# Antibody substitutions at the surface of a DUF5348 protein

The target, a DUF5348 domain-containing protein from Clostridium: MEKQEFQVGDMIYCIDEDYREFEDIVVSVELERDGTICYTGDNGWDFFKEDIGKEIFRTREERSKFLSRP

The starting binder, an antibody Fv: VH: QVQLQQPGAELVKPGASVKLSCKASGYTFTDYFMHWVKQRPGRGLEWIGRIAPEYGGTAYNEKFKSKATLTVDKPSSTAYMALSSLTSADSAVYYCARQGITPSESTLYWGQGTTLTVSS VL: QAVVTQESALTTSPGETVTLTCRSSTGAVTDRNRPNWVQEKPDHLFTGLIGGTSDRAPGVPARFSGSLIGDKAALTITGGQTEDEAIYFCALKFGDLRVFGGGTKLTVL

Here is the predicted structure of the unmutated complex.
């Protein structure tokens, strides 16, 4: 079973396709038919475990570190 | 019973702004996204955007980002779409449509639509 | 921007099975695209039929079913009725965005 990484009410730190920063709040955590966990932000994004550390970050600091990579 | 009440018609002049309403009843307003959709005669459906009533998060079709602004009033369970700088191209039927915020509640429930006529 | 493509028109007969399809310009349609099916009848009467690929809305007749077939989402009407004559739209989710197809006009003769 996939480990739940976020819960409803958690703030998330995000980047878009143009690497612009924004924040959102998790409003849904739901188990999909294939056994993966779907997280939904208040802005309507669905995101998954593989997006964490790439487009979705736990803290502002982690996002900033990602964006400053060479 | 679930209802999405929209005014049947709006008549406005070019260059004006209008605020279209969608009053929801029969369900917990904050459990559902509200979508807005444009239909012109003989043309398909265009998705304008969506608003989440809990925290007010929005997403817009890029085509409509400078035209439409989505808001909600939680106490009255009412969603609004403001359209600015109206032209004849904005004449259309505009629908609100409800969708669950969870993936498992993903069917759409539609309002009856508001016919907007932009005419001098 | 993704383009969602449907058959322009299909004809069926009462009692026959017909399948409408919904294709994405970005690749294969999956459950993550949350395929939705909506019926439009005269005087702008819109009814949501199917969401999340296959989940039928309450009150929608069981003859309507949704699935993924090959690279496309599909709406199948098993044993079509004359009142099923309508325009059928699909909508696909791409991130936080939605895109409607052009609609399929179903004629029941």
């Amino acid at each position: 079973m996939e480990k739940q990484e976020f819960q409803v009410g958690d703030m998330i730190y995000c980047i878009d396709e143009d690497y612009r920063e924004f924040e959102d709040i998790v409003v849904s955590v739901e188990l999909e038919r294939d056994g993966t966990i779907c997280y939904t932000g208040d802005n309507g994004w669905d995101f998954f475990k593989e997006d964490i550390g790439k487009e979705i970050f736990r803290t502002r600091e982690e996002r900033s570190k990602f964006l400053s990579r060479p | 019973q679930v209802q999405l009440q929209q005014p049947g018609a709006e008549l406005v002049k070019p260059g004006a702004s209008v605020k279209l309403s969608c009053k929801a009843s029969g369900y917990t307003f904050t459990d559902y996204f509200m979508h807005w959709v444009k239909q012109r005669p003989g043309r398909g459906l265009e998705w304008i955007g969506r608003i989440a009533p809990e925290y007010g998060g929005t997403a817009y079709n890029e085509k409509f980002k400078s035209k439409a602004t989505l808001t909600v009033d939680k106490p009255s369970s009412t969603a609004y779409m403001a359209l600015s700088s109206l032209t004849s191209a904005d004449s259309a039927v505009y629908y609100c449509a409800r969708q669950g915020i969870t993936p498992s509640e993903s069917t759409l429930y539609w309002g009856q639509g508001t016919t907007l006529t932009v005419s001098s | 921007q993704a383009v969602v493509t449907q058959e322009s028109a299909l004809t069926t007969s009462p009692g026959e099975t017909v399948t409408l399809t919904c294709r994405s310009s970005t690749g294969a349609v999956t459950d993550r695209n949350r395929p939705n099916w909506v019926q439009e009848k005269p005087d702008h009467l819109f009814t949501g039929l199917i969401g999340g690929t296959s989940d039928r809305a309450p009150g929608v007749p069981a003859r309507f079913s949704g699935s993924l077939i090959g690279d496309k989402a599909a709406l199948t009407i098993t044993g079509g009725q004359t009142e099923d004559e309508a325009i059928y739209f699909c909508a696909l989710k791409f991130g936080d965005l939605r895109v409607f197809g052009g609609g399929t006009k179903l004629t029941v003769l």

The site lies mostly on the target's strands and loops. It is rich in acidic residues, including Glu30, Glu32, Asp42, Asp46 and Glu50, with nonpolar surface at Val27, Trp45 and Phe48. Binder residues carry H: for the heavy chain or L: for the light chain, target residues have no prefix, and numbering runs sequentially along each chain. Every gain, loss or tie described here is a computed estimate, and the structures are likewise predicted, not measured.

## The heavy-chain loops at Glu30 and Asn43

Trial 1 makes H:p.Thr102Leu in CDR-H3, where the threonine only grazes Ser28 and Glu30. Predicted affinity falls sharply, and the variant cannot be placed reliably on the target. Such light contact explains little, though a larger, purely nonpolar side chain may sit poorly beside these polar residues.

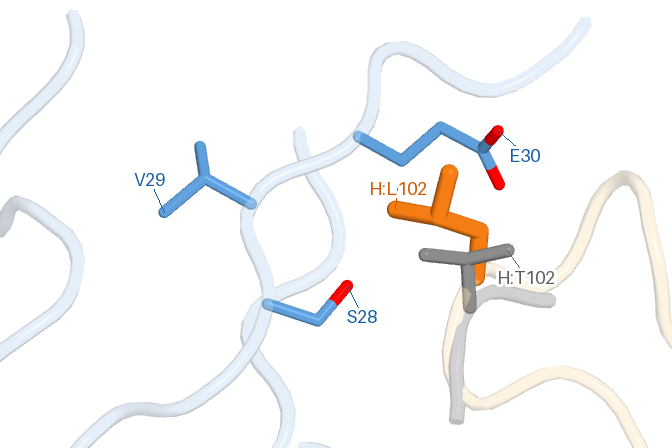
H:p.Thr102Leu near Ser28, Val29 and Glu30, with the old side chain in gray, the new one in orange and target residues in blue. The close-ups each come from a single predicted structure, whose polar contacts are dashed; the text follows the consensus of the predictions, so the two can differ.

Trial 2 is H:p.Arg50Ile/H:p.Thr102Ala. Besides changing the same threonine, it replaces a CDR-H2 arginine that rests on Asn43 and hydrogen-bonds to the backbone of Asp42 and Asn43. The variant ranks far lower than the start, with no dependable binding geometry. Isoleucine's side chain cannot make those bonds, a plausible cause, although either substitution could be responsible.

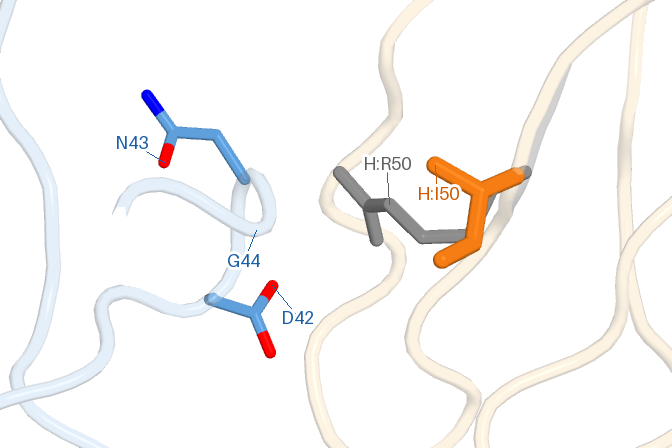
H:p.Arg50Ile overlaid on the earlier design's pose, beside Asp42, Asn43 and Gly44.

Trial 3 reverses a charge with H:p.Glu105Arg, at a CDR-H3 position without lasting target contact. The design ranks lower. The arginine finds no consistent partner either, so the contacts leave the drop unexplained. Added positive charge does not automatically help against an acidic target.

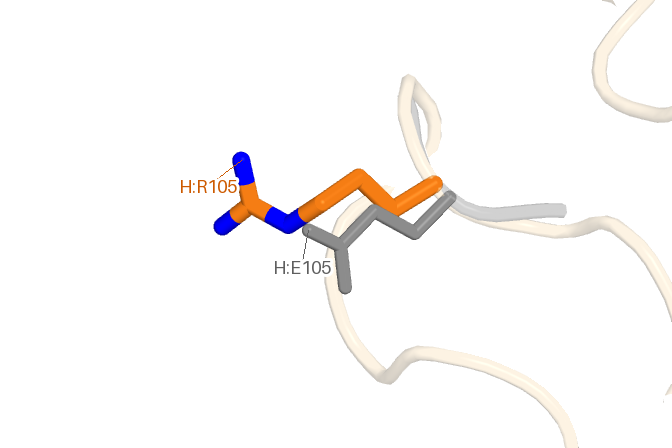
H:p.Glu105Arg, with no target residue close enough to draw.

## CDR-L3 and Trp45

Trial 4, still built on the start, is H:p.Glu105Arg/L:p.Gly95Arg/L:p.Asp96Tyr. H:Glu105 has no regular partner, L:Gly95 brushes Gly44, and L:Asp96 lies against Gly44 and Trp45, hydrogen-bonding to the latter. Predicted affinity rises, and all three substitutions enter the best design so far.

L:Arg95 and L:Tyr96 both lean on Trp45, and L:Arg95 forms a salt bridge with Glu55. Nearby, L:Lys93 trades its packing against Asp46 for a salt bridge. Since H:Arg105 still lacks a partner and is unfavorable alone, the light-chain pair probably supplies the gain.

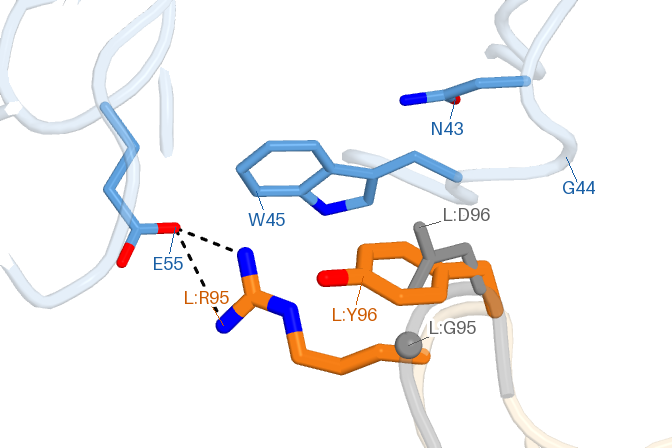
L:p.Gly95Arg/L:p.Asp96Tyr with Asn43, Gly44, Trp45 and Glu55.

## From the Asp42 loop to Glu50

Trial 5 introduces H:p.Tyr55Glu/H:p.Gly57Glu/L:p.Arg32Pro. H:Tyr55 covers Ile25, Val27 and Asp42, the H:Gly57 backbone hydrogen-bonds to Asp42, and L:Arg32 lies on Phe48 while pairing with Glu50. The result ranks far below the best design so far and yields no trustworthy complex. Two new carboxylates near Asp42 may be repelled, and proline cannot keep the salt bridge.

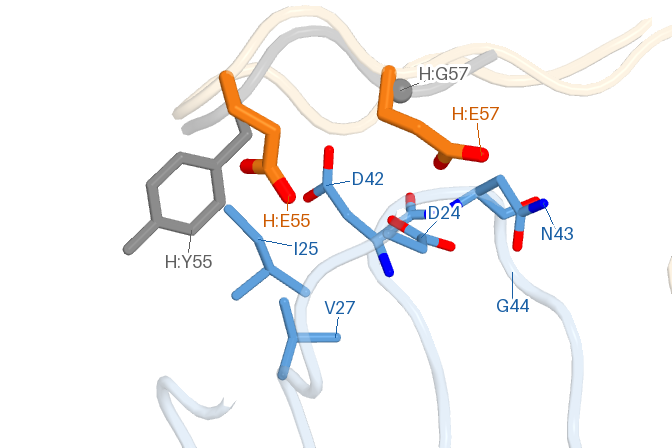
H:p.Tyr55Glu/H:p.Gly57Glu overlaid on the earlier pose, near Ile25, Val27 and Asp42.

In trial 6, H:p.Phe33Lys/H:p.Ser104Tyr replaces a ring that sits on Thr40 and Gly44, and a serine that hydrogen-bonds to Glu30 through both backbone and side chain. Predicted affinity falls steeply, and the binder's placement becomes uncertain. Lysine may be a poor stand-in for a flat ring over glycine, or tyrosine too long to reproduce serine's bond.

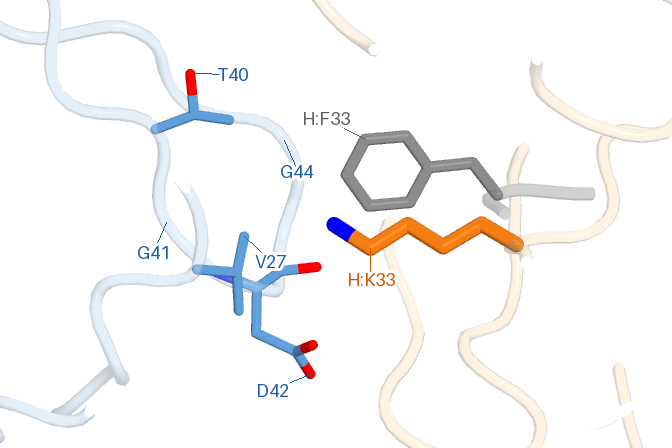
H:p.Phe33Lys overlaid on the earlier pose, near Thr40, Gly41 and Gly44.

Trial 7 tests H:p.Thr58Lys/L:p.Arg32Asn. The threonine just reaches Asn43, while the arginine engages Phe48 and Glu50. This pair ranks much lower, with no reliable structure of the complex. Short, neutral asparagine cannot replace the salt bridge, which seems the likelier cause, though the lysine may contribute.

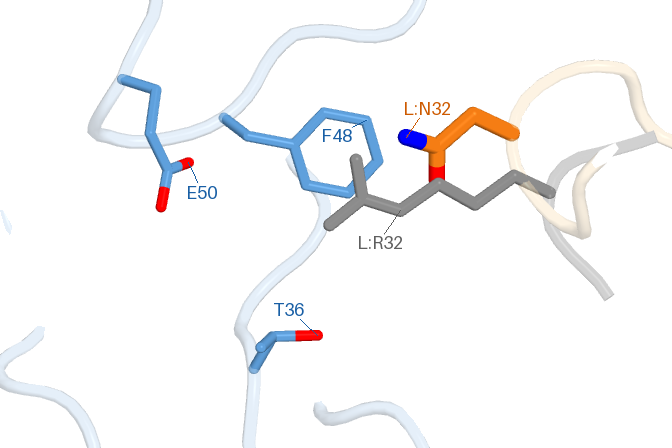
L:p.Arg32Asn with Thr36, Phe48 and Glu50.

Trial 8 combines H:p.Ile101Tyr/L:p.Arg95Leu/L:p.Tyr96Trp. H:Ile101 touches Val27, both light-chain residues contact Trp45, and L:Arg95 pairs with Glu55. A large fall in predicted affinity follows, and no convincing arrangement emerges. Leucine gives up the charge that suits Glu55, and the two bulkier aromatics may crowd their neighbors, but these effects cannot be separated.

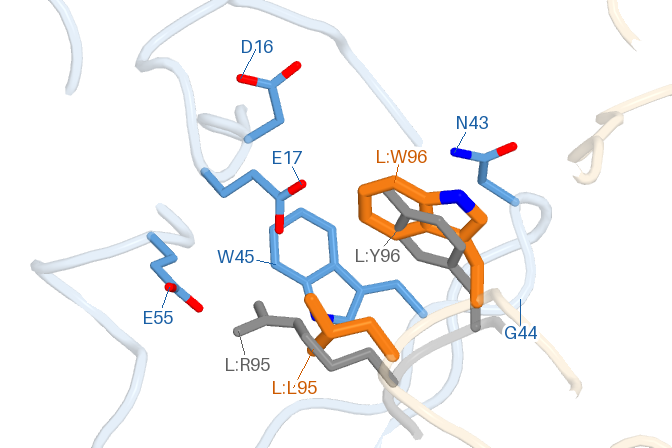
L:p.Arg95Leu/L:p.Tyr96Trp near Glu17, Trp45 and Glu55.

## CDR-H2 and CDR-H3 against the carboxylates

Trial 9 makes H:p.Ala52Asn, where the alanine rests against Asp42. The design ranks higher, and the substitution is kept. H:Asn52 preserves the packing and adds a hydrogen bond to Asp42. Its amide offers the donor that a methyl group lacks, which probably explains the gain from this single change.

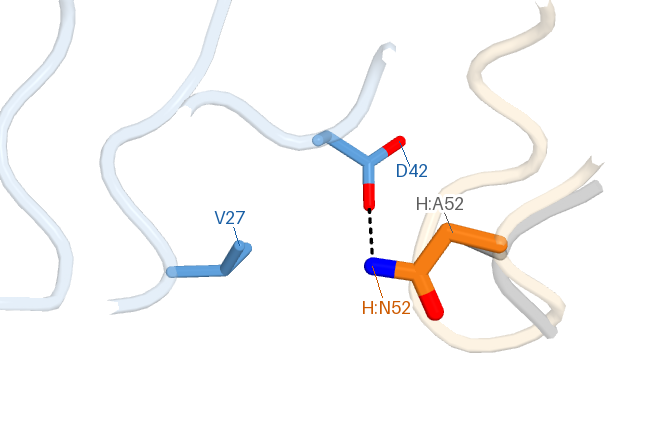
H:p.Ala52Asn with Val27 and Asp42.

Trial 10 applies H:p.Gly100Asn/H:p.Pro103Arg. The glycine has no persistent contact, and the proline lies against Glu30. Predicted affinity rises, making this the best design so far.

H:Asn100 has no steady partner and H:Arg103 only skims Glu30, but contacts shift elsewhere. H:Arg105 now forms a salt bridge with Glu32, while also approaching the like-charged Arg33, and L:Asp55 pairs with Arg33. The L:Arg34 bridge to Asp46 and an L:Ser54 hydrogen bond to Arg33 disappear. Glycine and proline strongly influence backbone shape, so the benefit may come from a resettled loop.

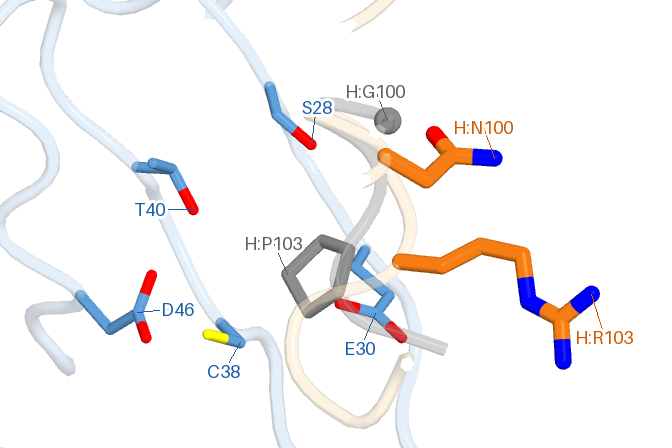
H:p.Gly100Asn/H:p.Pro103Arg near Glu30, Cys38, Thr40 and Asp46.

## The light chain around Trp45 and Asp46

Trial 11 is L:p.Phe94Tyr/L:p.Tyr96Glu. L:Phe94 makes no regular contact, while L:Tyr96 by now touches Phe22, Asn43 and Trp45. The variant ranks higher, and both substitutions carry forward. L:Glu96 keeps Asn43 and Trp45 but loses Phe22, and L:Tyr94 gains no partner. The contacts do not account for the improvement.

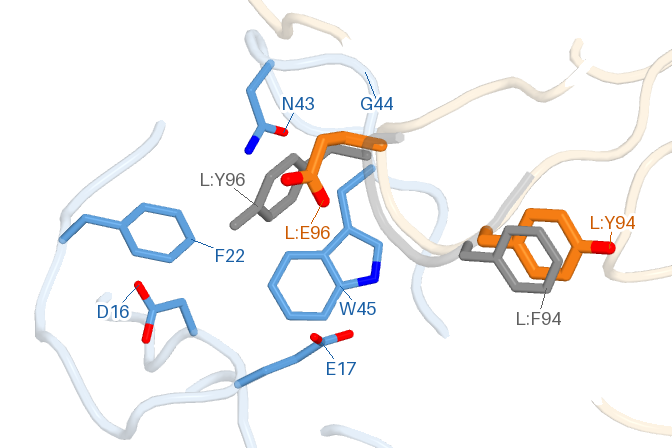
L:p.Phe94Tyr/L:p.Tyr96Glu near Phe22, Asn43 and Trp45.

Trial 12 makes L:p.Lys93Asn/L:p.Glu96Tyr. The lysine hydrogen-bonds to the Gly44 backbone and both packs and pairs with Asp46, and the glutamate touches Asn43 and Trp45. Predicted affinity rises again, and the pair is adopted.

L:Tyr96 regains Phe22, while L:Asn93 hardly reaches Asp46. Elsewhere L:Arg34 settles onto Phe48, H:Tyr55 leaves Asp42 and H:Ile101 leaves Val27. Broader aromatic packing may outweigh the lost polar contacts, but trial 11 improves while removing this same tyrosine, so its value probably depends on its neighbors.

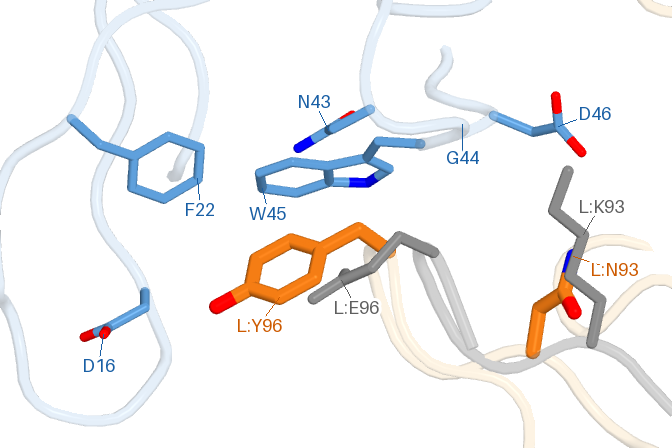
L:p.Lys93Asn/L:p.Glu96Tyr near Phe22, Gly44, Trp45 and Asp46.

Trial 13 brings L:p.Arg32Lys/L:p.Arg34Lys/L:p.Tyr96Arg. The two CDR-L1 arginines share Phe48 and pair with Glu50 and Glu32, respectively, and the tyrosine spans Phe22, Asn43 and Trp45. This design ranks far lower.

Both lysines keep the salt bridges, L:Arg96 adds one to Glu17 while still touching Trp45, and L:Ser54 regains its bond to Arg33. However, L:Lys34 loses Phe48, and L:Arg96 loses Phe22 and Asn43. Charge pairing alone appears insufficient, and side-chain shape may matter as well.

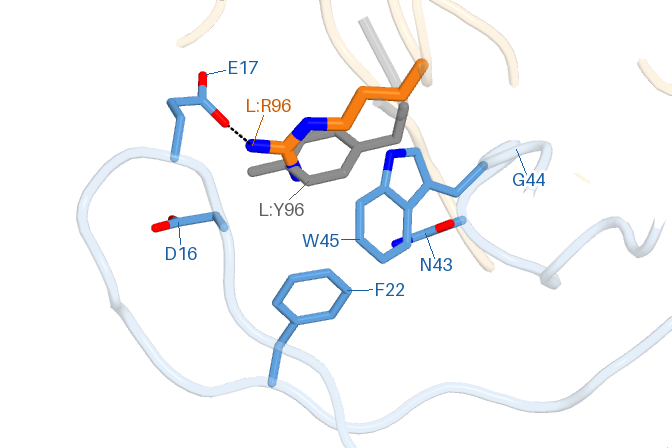
L:p.Tyr96Arg near Glu17, Phe22, Asn43 and Trp45.

## The Asn43 backbone and the surrounding strands

In trial 14, H:p.Arg50Phe/H:p.Gly56Pro replaces an arginine that now hydrogen-bonds to the Asn43 backbone and rests on Gly44, plus a glycine that grazes Asp42. Predicted affinity falls a long way. H:Phe50 lies against Asn43 and Gly44 without the hydrogen bond, and L:Arg95 loses packing with Glu55, although H:Tyr55 and H:Ile101 recover their earlier contacts. As in trial 2, the missing donor is a suspect, but proline could also strain the loop.

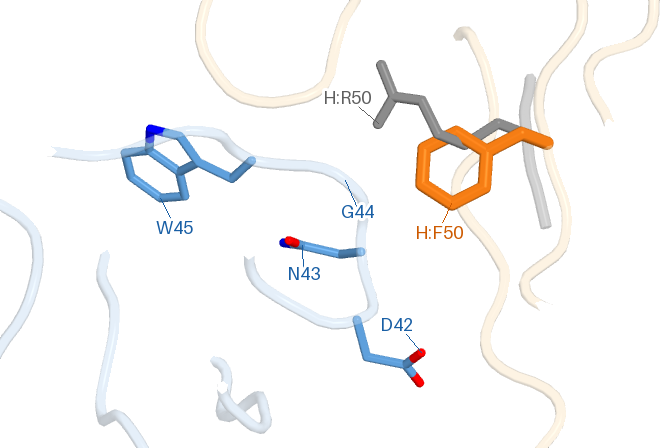
H:p.Arg50Phe with Asp42, Asn43, Gly44 and Trp45.

Trial 15, L:p.Arg32Val/L:p.Arg34Leu, puts aliphatic side chains in place of the arginines that contact Phe48, Glu50 and Glu32. It ranks much lower, with no well-defined binding mode. Neither replacement can form a salt bridge, suggesting that nonpolar surface alone cannot serve a phenylalanine flanked by acids.

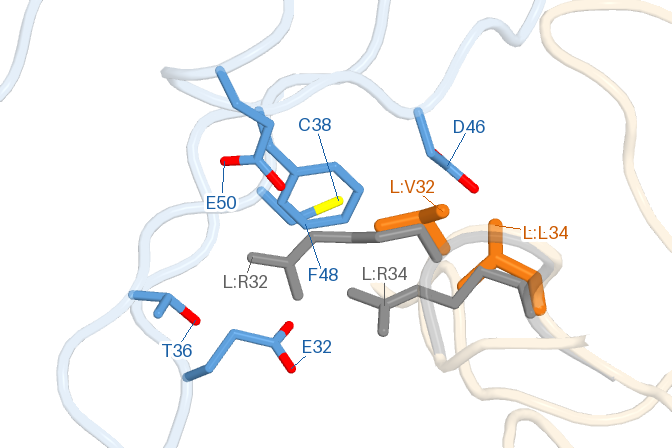
L:p.Arg32Val/L:p.Arg34Leu overlaid on the earlier pose, near Glu32, Phe48 and Glu50.

Trial 16 pairs H:p.Thr102His/L:p.Tyr96Val. The threonine lightly touches Ser28 and Glu30, and the tyrosine covers Phe22, Asn43 and Trp45. Predicted affinity holds about level, and neither substitution is kept.

H:His102 hydrogen-bonds to Ser28, while L:Val96 retains only Trp45. New hydrogen bonds also join H:Arg50 to the Gly44 backbone and H:Ser104 to Glu32. These gains may offset the lost packing. Histidine's tolerance here hints that leucine's problem in trial 1 is more than size, although the surrounding design differs.

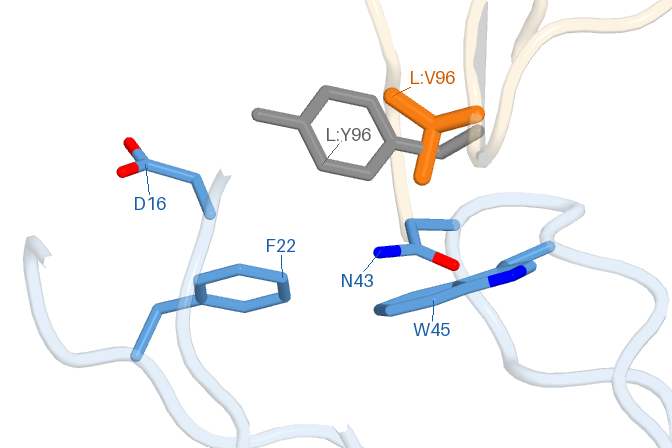
L:p.Tyr96Val with Asp16, Phe22, Asn43 and Trp45.

## The whole interface

The best design overall comes from trial 12: VH: QVQLQQPGAELVKPGASVKLSCKASGYTFTDYFMHWVKQRPGRGLEWIGRINPEYGGTAYNEKFKSKATLTVDKPSSTAYMALSSLTSADSAVYYCARQNITRSRSTLYWGQGTTLTVSS VL: QAVVTQESALTTSPGETVTLTCRSSTGAVTDRNRPNWVQEKPDHLFTGLIGGTSDRAPGVPARFSGSLIGDKAALTITGGQTEDEAIYFCALNYRYLRVFGGGTKLTVL

It ranks far higher than the start, and its interface is predicted with confidence. It carries H:p.Ala52Asn/H:p.Gly100Asn/H:p.Pro103Arg/H:p.Glu105Arg and L:p.Lys93Asn/L:p.Phe94Tyr/L:p.Gly95Arg/L:p.Asp96Tyr.

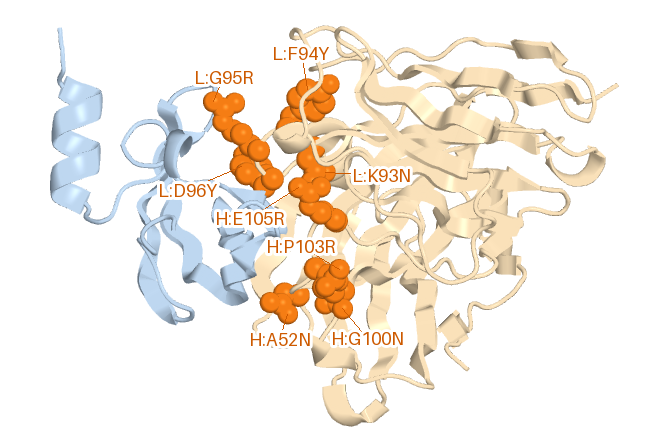
The final complex, with the target in pale blue, the binder in pale orange and side chains that differ from the start as orange spheres.

The predictions favor arginines that pair with an acid while lying against an aromatic ring: L:Arg32 with Glu50 and Phe48, L:Arg34 with Glu32 and Phe48, and L:Arg95 with Glu55 and Trp45. They also favor well-placed hydrogen-bond donors, with H:Arg50 at the Asn43 backbone, H:Asn52 and the H:Gly57 backbone at Asp42, and H:Ser104 at Glu30. Rings supply packing, with H:Phe33 over Thr40 and Gly44, H:Tyr55 on Val27 and L:Tyr96 against Trp45, though that last position also accepts glutamate or valine in some combinations.

Only H:Asn52 has a gain isolated by a single substitution, so most of these preferences are inferred from combined changes. Within that limit, the predictions argue against replacing H:Arg50 or the CDR-L1 arginines, bringing acids close to Asp42, putting leucine in place of H:Thr102, or counting on extra positive charge alone to improve a design.